The binder, a nanobody, covers a mostly helical surface of a YlbF family regulator, where a patch of aromatic and aliphatic side chains lies beside a row of glutamates.

Target sequence: MNSELYLKASELAEAIHNSPEAIEVREAEKKIREDKVANNLNERWQKVYQRVQKDLEEGKELSEQDQRSIEFIEAKVENHPVLLNYMAAHNKFTALLQEINNILTGALQFDTADPEEDACITCPAHATCKDKDGNTECDKFISQNNNM

Starting nanobody: QVQLVESGGGSVQAGGSLRLSCAASGTTFSNYRYGWFRQAPGKEREGVAALGSGGGRTYYADSVKGRFTVSLDNAKNTVYLQMNSLKPEDTALYYCAASIPLTVPVRGFYGYDYWGQGTQVTVSA

Folding the sequences together gives this model.
């Protein structure tokens, strides 16, 4: 990567860090750490998620034990106000990253964008629309960042 | 790696019913969570109905509660959306989607990694 690209990428990363969306995520993470129940659920959630992700990447079926753990954690997380607030903040942040990623991936297509595909370019609302940019990578990027 | 194919769309008059199907292939069906989304012309895609892991928990957009029912059949690797009391505003391209468990809350309709091609639903007055 040449020095100009590195500098501009670093400036973008700093702008992202200072964004309202990023600030909201960090505030929500602080509230998790301040709530013992939420913190314990979040730690268990992260451990089970890491195991599940590894098993799926290896092509394994999820065990019955893992399926029970997933259902338990999902139920607890989806009914905990502090964790729900974190997930909402994280979703806003990942939406910001999607917008940025659309700009970046559009760099190869600046002169060739098809106007009929404009409604299908944004992720994930347009992940099934066929465009020449293959927006399914946006969905994977969002998924990979959910554990930040 | 999961591949999703929707079917069952079509044209129907207001007050009618349709059942959408989503066949999942290319991986183990029970490894994923499923949901239904729709996009009307000129509008953003929105979540319609979703299932939590294992299919026991269901979530619906307010605009469809009481009219739509989401379900699954593990033996057929298929997700269903039963749509009753259809209204012209339900006209949209309907998508099936899947996500890895524990990534995001299902009730928020976010974080779906895999998408079908969509099936058109048209409701005439």
């Amino acid at each position: 990567m040449n020095s100009e690209l590195y500098l501009k990428a670093s400036e973008l990363a700093e702008a992202i860090h200072n964004s309202p969306e990023a600030i909201e995520v960090r505030e929500a993470e602080k509230k998790i750490r301040e709530d013992k129940v939420a913190n314990n659920l979040n730690e268990r959630w992260q451990k089970v998620y890491q195991r599940v992700q590894k098993d799926l990447e290896e092509g394994k079926e999820l065990s019955e034990q893992d399926q029970r753990s997933i259902e338990f954690i999902e139920a607890k997380v989806e009914n905990h106000p502090v964790l729900l607030n974190y997930m909402a903040a994280h979703n806003k942040f990942t939406a910001l990253l999607q917008e940025i990623n659309n700009i970046l991936t559009g760099a190869l297509q600046f002169d060739t964008a098809d106007p009929e595909e404009d409604a299908c370019i944004t992720c994930p609302a347009h992940a099934t629309c066929k465009d020449k940019d293959g927006n399914t990578e946006c969905d994977k990027f969002i998924s990979q960042n959910n554990n930040m | 790696q999961v591949q999703l194919v929707e079917s069952g769309g079509g044209s129907v008059q207001a007050g009618g019913s349709l059942r959408l199907s989503c066949a999942a292939s290319g991986t183990t069906f029970s490894n994923y969570r499923y949901g239904w989304f729709r996009q009307a012309p000129g509008k953003e895609r929105e979540g319609v109905a979703a299932l939590g892991s294992g299919g026991g928990r269901t979530y619906y957009a307010d605009s469809v509660k009481g009219r739509f029912t989401v379900s699954l059949d593990n033996a057929k690797n298929t997700v269903y959306l039963q749509m009753n009391s259809l209204k012209p505003e339900d006209t949209a391209l309907y998508y099936c989607a899947a996500s890895i468990p524990l990534t995001v809350p299902v009730r928020g309709f976010y974080g779906y990694d895999y998408w079908g091609q969509g099936t058109q639903v048209t409701v005439s007055a």

Numbering runs sequentially along each chain, without an antibody scheme. At the start, the binder's CDR3 sets Leu102 against the target's Trp45, Val48, Tyr49, Ile70 and Ile73, while residues from all three CDRs make polar contacts with the target's Glu74 or Glu78. All structures and outcomes here are computed from models of the interface, not measured.

## Mutant 1: Asn31Arg, Tyr59Phe

With Asn31Arg and Tyr59Phe, the predicted interface is likely far worse than that of the starting design. In CDR1, Asn31 hydrogen-bonds to the backbone of the target's Lys60 and Leu62, while CDR2's Tyr59 bonds to the target's Glu78. Phenylalanine lacks the hydroxyl for that bond, but the mutant cannot be placed reliably, so the cause stays open.

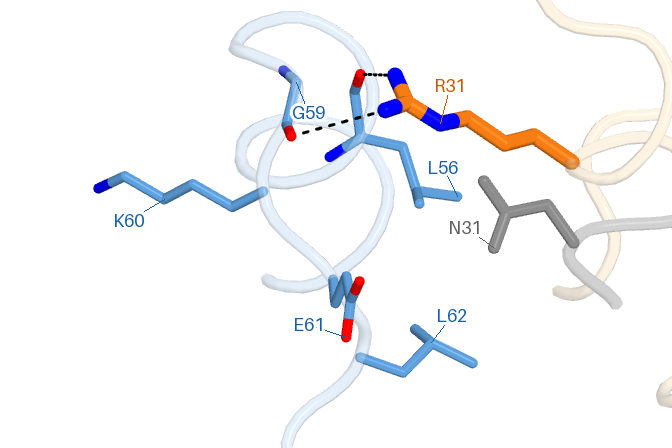
Asn31Arg, with the old side chain gray, the new one orange and target residues, including Leu56, Lys60 and Leu62, blue. The close-ups each come from a single predicted structure, whose polar contacts are dashed; the text goes by what most predictions agree on, which may be fewer bonds.

## Mutant 2: Arg33Tyr, Leu102Tyr

Following Arg33Tyr and Leu102Tyr, the complex is predicted to be far less stable. No trustworthy arrangement emerges. Tyrosine cannot reproduce the salt bridge from CDR1's Arg33 to the target's Glu74, and may be too bulky for leucine's place on the hydrophobic patch.

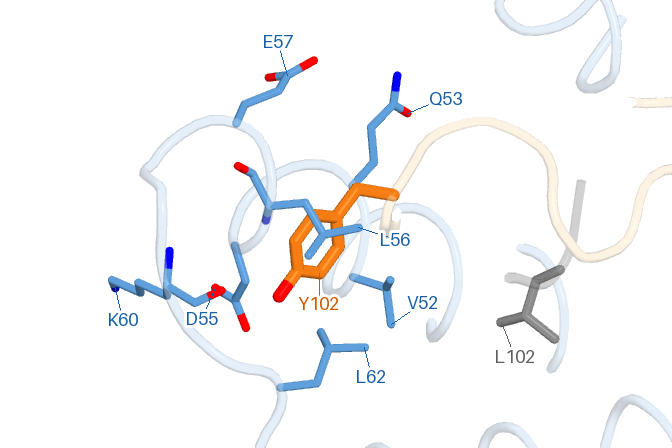
Leu102Tyr laid onto the earlier pose, with the target's Val52, Gln53 and Leu56.

## Mutant 3: Ile100Leu, Asp113Ile

For Ile100Leu with Asp113Ile, modelled binding is on par with the running best. In CDR3, Leu100 only grazes the target's Leu56, where isoleucine packed, and position 113 has little contact to lose. The binder's Arg57 gains a salt bridge to target Glu74 while its Arg107 loses a hydrogen bond to target Glu78, perhaps an even trade. Neither replacement is kept.

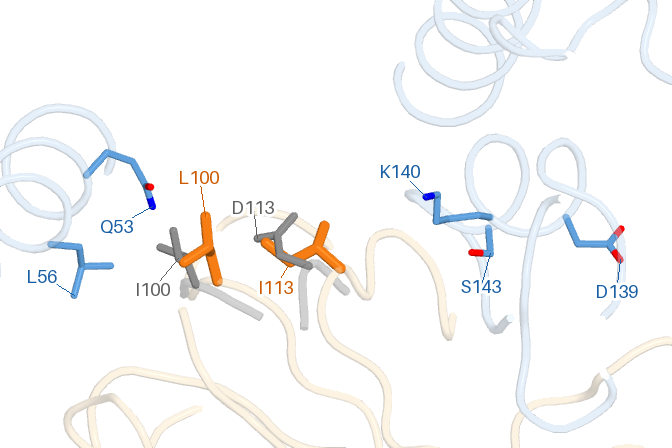
Ile100Leu and Asp113Ile, with the target's Gln53, Leu56, Asp139 and Ser143.

## Mutant 4: Gly56Arg, Val104Gly

Gly56Arg and Val104Gly give a computed interface that is likely better than that of the running best. Position 56 in CDR2, previously without a steady partner, now forms a salt bridge with the target's Glu71. Position 104 in CDR3 only brushes the target either way. The new charge pair is the plausible reason, although the binder also shifts and glycine may relax the loop. Both replacements carry forward.

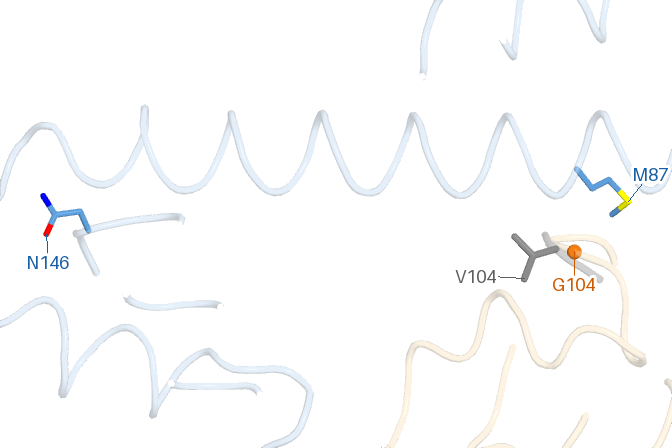
Val104Gly, with the target's Met87 and Asn146.

## Mutant 5: Gly52Tyr, Leu102Arg

After Gly52Tyr and Leu102Arg, the modelled complex is much less stable. Its geometry is uncertain, so the reasons are inferred. Gly52 in CDR2 lies close to the target's Glu74, where a ring may not fit, and Arg102 would bring a charge onto the hydrophobic patch.

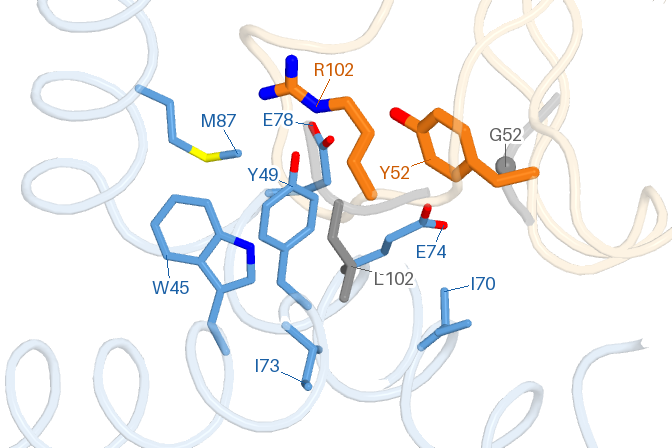
Leu102Arg and Gly52Tyr laid onto the earlier pose, with the target's Trp45, Tyr49 and Glu74.

## Mutant 6: Tyr59Ile, Leu102Arg

The Tyr59Ile and Leu102Arg mutant is expected to bind far more weakly than the running best. Arg102 keeps the backbone hydrogen bond to the target's Trp45 but loses all of leucine's packing, and Ile59 scarcely reaches the target's Glu78, on which tyrosine rested. The shifted binder also loses its salt bridge from Arg33 to target Glu74.

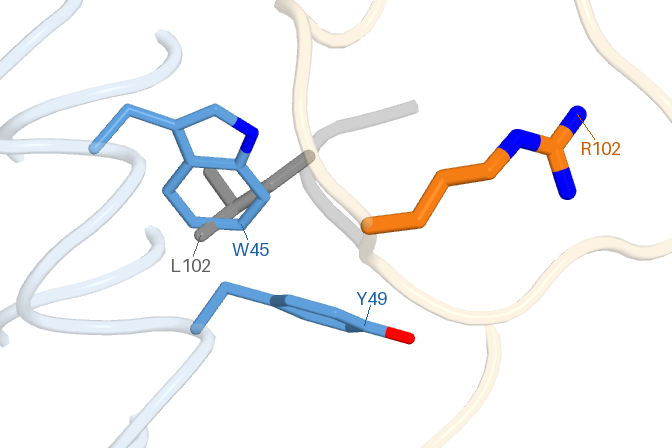
Leu102Arg, with the old binder laid onto the new pose beside the target's Trp45 and Tyr49.

## Mutant 7: Val106Ala, Tyr110Leu

With Val106Ala and Tyr110Leu, the predicted interface likely improves on the running best. In CDR3, Tyr110 only skims the target's Ala88 and Asn91, whereas leucine settles against both and against Met87, suggesting a better fit to that helix. Position 106 bonds to target Glu78 through its backbone, which alanine preserves, and the binder's Arg57 gains a salt bridge to target Glu74. Both replacements are kept, their contributions unseparated.

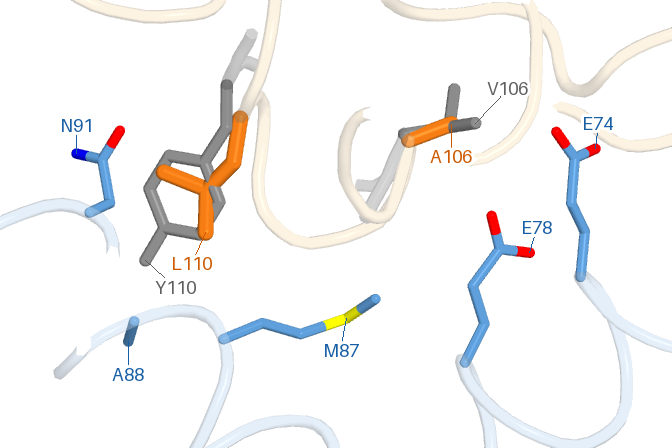
Tyr110Leu and Val106Ala, with the target's Glu78, Met87, Ala88 and Asn91.

## Mutant 8: Gly54Glu, Tyr59Asn

Following Gly54Glu and Tyr59Asn, the predicted stability of the complex falls sharply. No dependable placement is found for this CDR2 pair. Glu54 would put negative charge near the target's Glu71, and asparagine may be too short to reproduce tyrosine's packing and hydrogen bond with the target's Glu78.

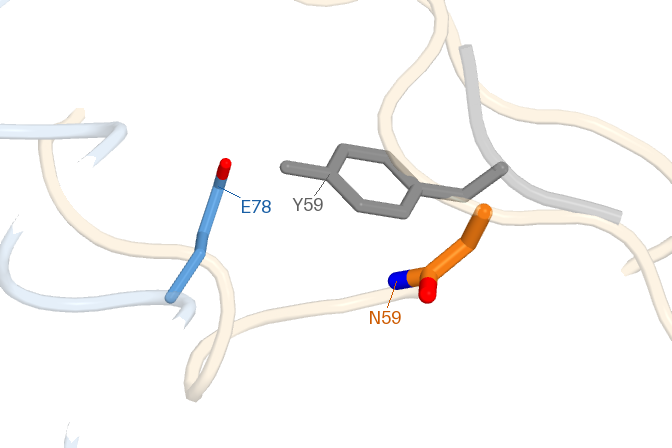
Tyr59Asn laid onto the earlier pose, with the target's Glu78.

## Mutant 9: Pro101Glu, Leu102Tyr

For Pro101Glu with Leu102Tyr, computed binding is far weaker than that of the running best. The binder's Pro101 rests on the target's Leu62 and Ile70, next to the patch that Leu102 occupies. A carboxylate and a larger ring probably suit this nonpolar surface poorly, though the model is too uncertain to show new contacts.

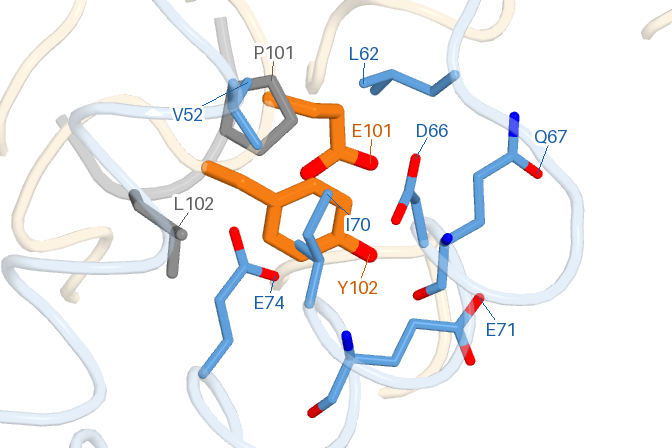
Leu102Tyr and Pro101Glu laid onto the earlier pose, with the target's Leu62, Ile70 and Glu74.

## Mutant 10: Tyr59Trp, Leu102Ile

Tyr59Trp and Leu102Ile give a modelled interface that is likely far worse than that of the running best. Both look conservative, yet the binder finds no convincing position. Tryptophan lacks the hydroxyl that tyrosine offers target Glu78, and isoleucine branches closer to the backbone, so shape may matter on the hydrophobic patch.

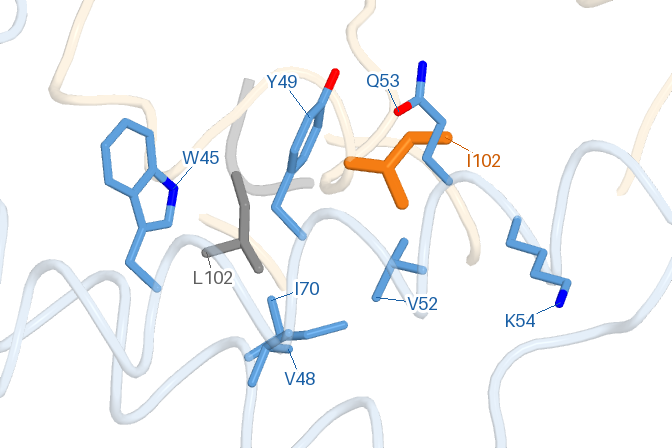
Leu102Ile laid onto the earlier pose, with the target's Trp45, Val48, Tyr49 and Ile70.

## Mutant 11: Ser53Asn, Leu102Met

After Ser53Asn and Leu102Met, the complex is predicted to be less stable. Methionine retains most of leucine's packing but loses the target's Ile73 and the backbone bond to its Trp45. In CDR2, Asn53 gains contact with target Ile70 but gives up serine's side-chain hydrogen bond to target Glu74. Either replacement could explain the decline.

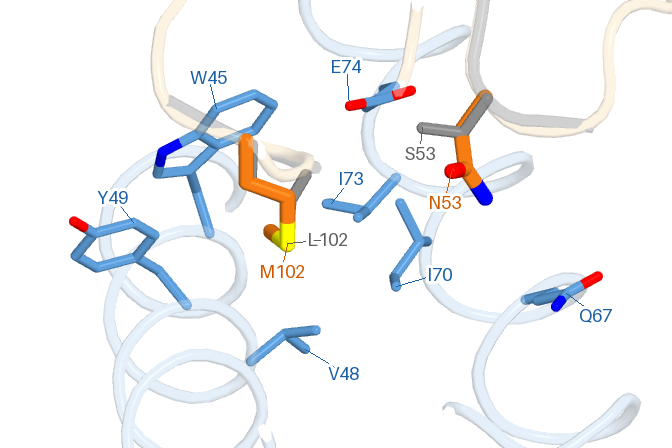
Leu102Met and Ser53Asn, with the target's Trp45, Ile70, Ile73 and Glu74.

## Mutant 12: Thr103Trp, Pro105Phe

The Thr103Trp and Pro105Phe mutant has far weaker predicted binding than the running best. Both CDR3 rings find target partners: Trp103 lies on Tyr49, which threonine hardly reached, and Phe105 trades Leu84 for Glu74, Val77 and Glu78. However, the binder loses Arg57's salt bridge to target Glu74 and Ala106's backbone bond to target Glu78. The added bulk seems to displace useful polar contacts.

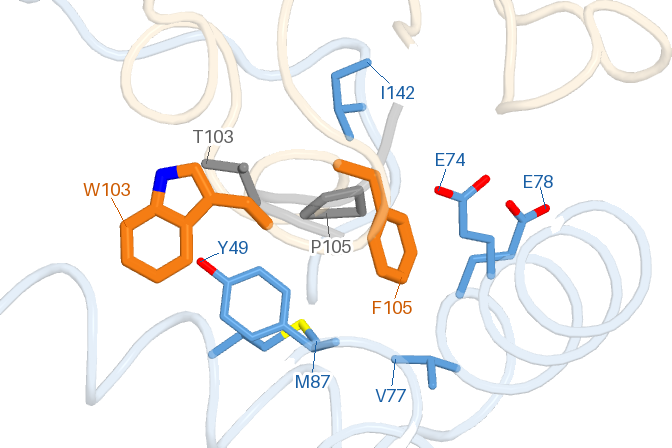
Pro105Phe and Thr103Trp, with the old binder laid onto the new pose beside the target's Tyr49, Glu74 and Glu78.

## Mutant 13: Arg57Lys, Pro101Asn

With Arg57Lys and Pro101Asn, the computed interface is likely much poorer than that of the running best. CDR2's Arg57 bridges the target's Glu74 and Glu78, which lysine's single amino group may struggle to do. Asn101 gives up proline's rigidity and nonpolar surface. Without a reliable structure, both explanations are tentative.

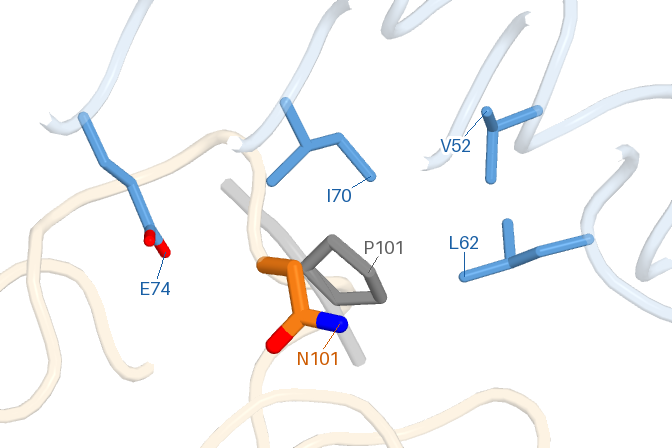
Pro101Asn, with the target's Val52, Leu62, Ile70 and Glu74.

## Mutant 14: Ser99Gly, Ile100Pro

Following Ser99Gly and Ile100Pro, the modelled complex is more stable. The direct contacts do not explain this: position 99 has no steady partner, and proline loses isoleucine's packing against the target's Tyr49, Gln53 and Leu56. The pair may instead reshape CDR3, since the binder's Pro101 now reaches target Leu56 and its Pro105 meets target Glu78, though some other contacts lapse. Both replacements join the running best.

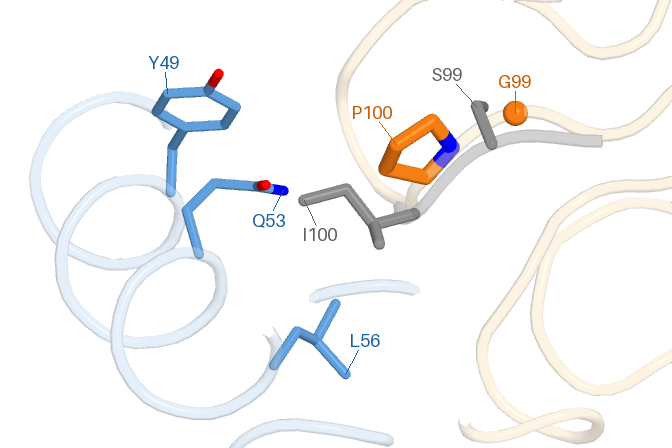
Ile100Pro and Ser99Gly, with the target's Tyr49, Gln53 and Leu56.

## Mutant 15: Arg107Asn, Phe109Thr

For Arg107Asn with Phe109Thr, expected binding is weaker than that of the running best. In CDR3, Arg107 forms a salt bridge with the target's Glu78 and a hydrogen bond with its Asn79, while Phe109 leans on target Asn147. Neither smaller side chain holds a lasting contact, and the binder's Ser53 also loses its bonds to target Glu74.

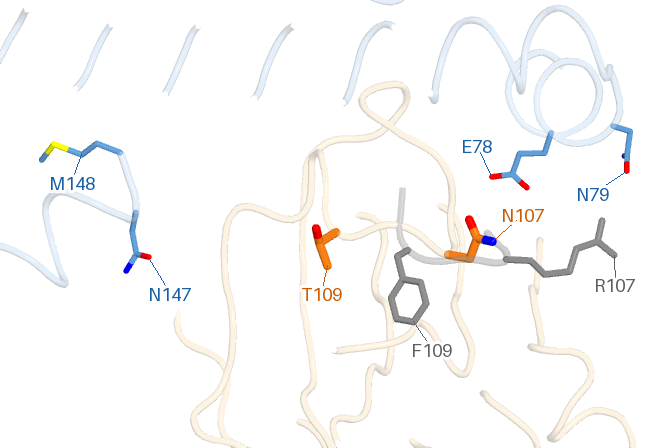
Arg107Asn and Phe109Thr, with the target's Glu78, Asn79 and Asn147.

## Mutant 16: Gly52Arg, Leu102Ile

Gly52Arg and Leu102Ile give a predicted interface that is likely far worse than that of the running best. Arg52 adds salt bridges to the target's Glu74 and Glu78, but the binder sits differently. Ile102 lacks leucine's contact with target Ile73 and its backbone bonds to target Trp45 and Glu74. The new charge pairs apparently cannot compensate for the rearrangement.

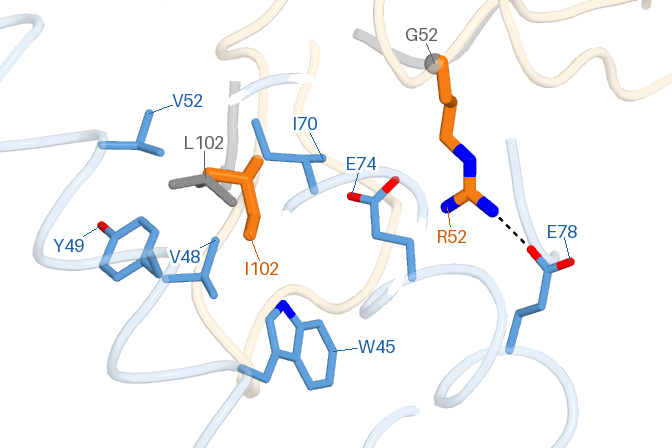
Leu102Ile and Gly52Arg, with the old binder laid onto the new pose beside the target's Trp45, Glu74 and Glu78.

## Mutant 17: Arg56His, Tyr112Ser

After Arg56His and Tyr112Ser, the complex is computed to be less stable. His56 offers the target's Glu71 a hydrogen bond in place of arginine's salt bridge and packing. CDR3's Tyr112 has only a glancing contact with target Asn147 to lose, so the missing charge pair is the likelier cause, though it is not tested alone.

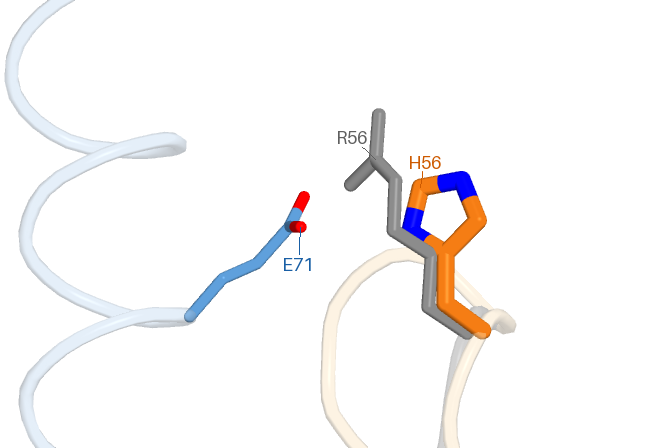
Arg56His, with the old binder laid onto the new pose beside the target's Glu71.

## What the predictions favor

The overall best is mutant 14, which carries Gly56Arg, Ser99Gly, Ile100Pro, Val104Gly, Val106Ala and Tyr110Leu. It is predicted to be far better than the start, with moderate confidence in the modelled interface.

Final nanobody: QVQLVESGGGSVQAGGSLRLSCAASGTTFSNYRYGWFRQAPGKEREGVAALGSGGRRTYYADSVKGRFTVSLDNAKNTVYLQMNSLKPEDTALYYCAAGPPLTGPARGFLGYDYWGQGTQVTVSA

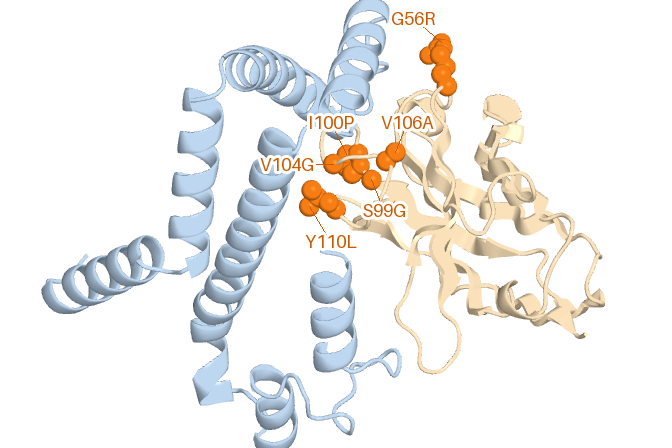
The final complex, with the target pale blue, the binder pale orange and side chains that differ from the start as orange spheres.

On the target's hydrophobic patch, the predictions favor leucine at binder position 102, with proline at 101. Along the target's acidic helix, they favor binder arginines: Arg56 for Glu71, Arg57 for Glu74 and Glu78, and Arg107 for Glu78. The binder's Arg33, Ser53, Tyr59 and Ala106 backbone support this network. Its Leu110 adds packing around the target's Met87, and its Gly99 and Pro100 appear to help through loop shape.

The models disfavor every mutant that replaces the binder's Leu102 or Tyr59, even conservatively, although each includes a second change. With the same caveat, they argue against large side chains at binder position 52, an acid at 54, polar residues at 101 and paired aromatics at 103 and 105. They favor added contacts only where the leucine stays seated and the polar network on the target's glutamates survives.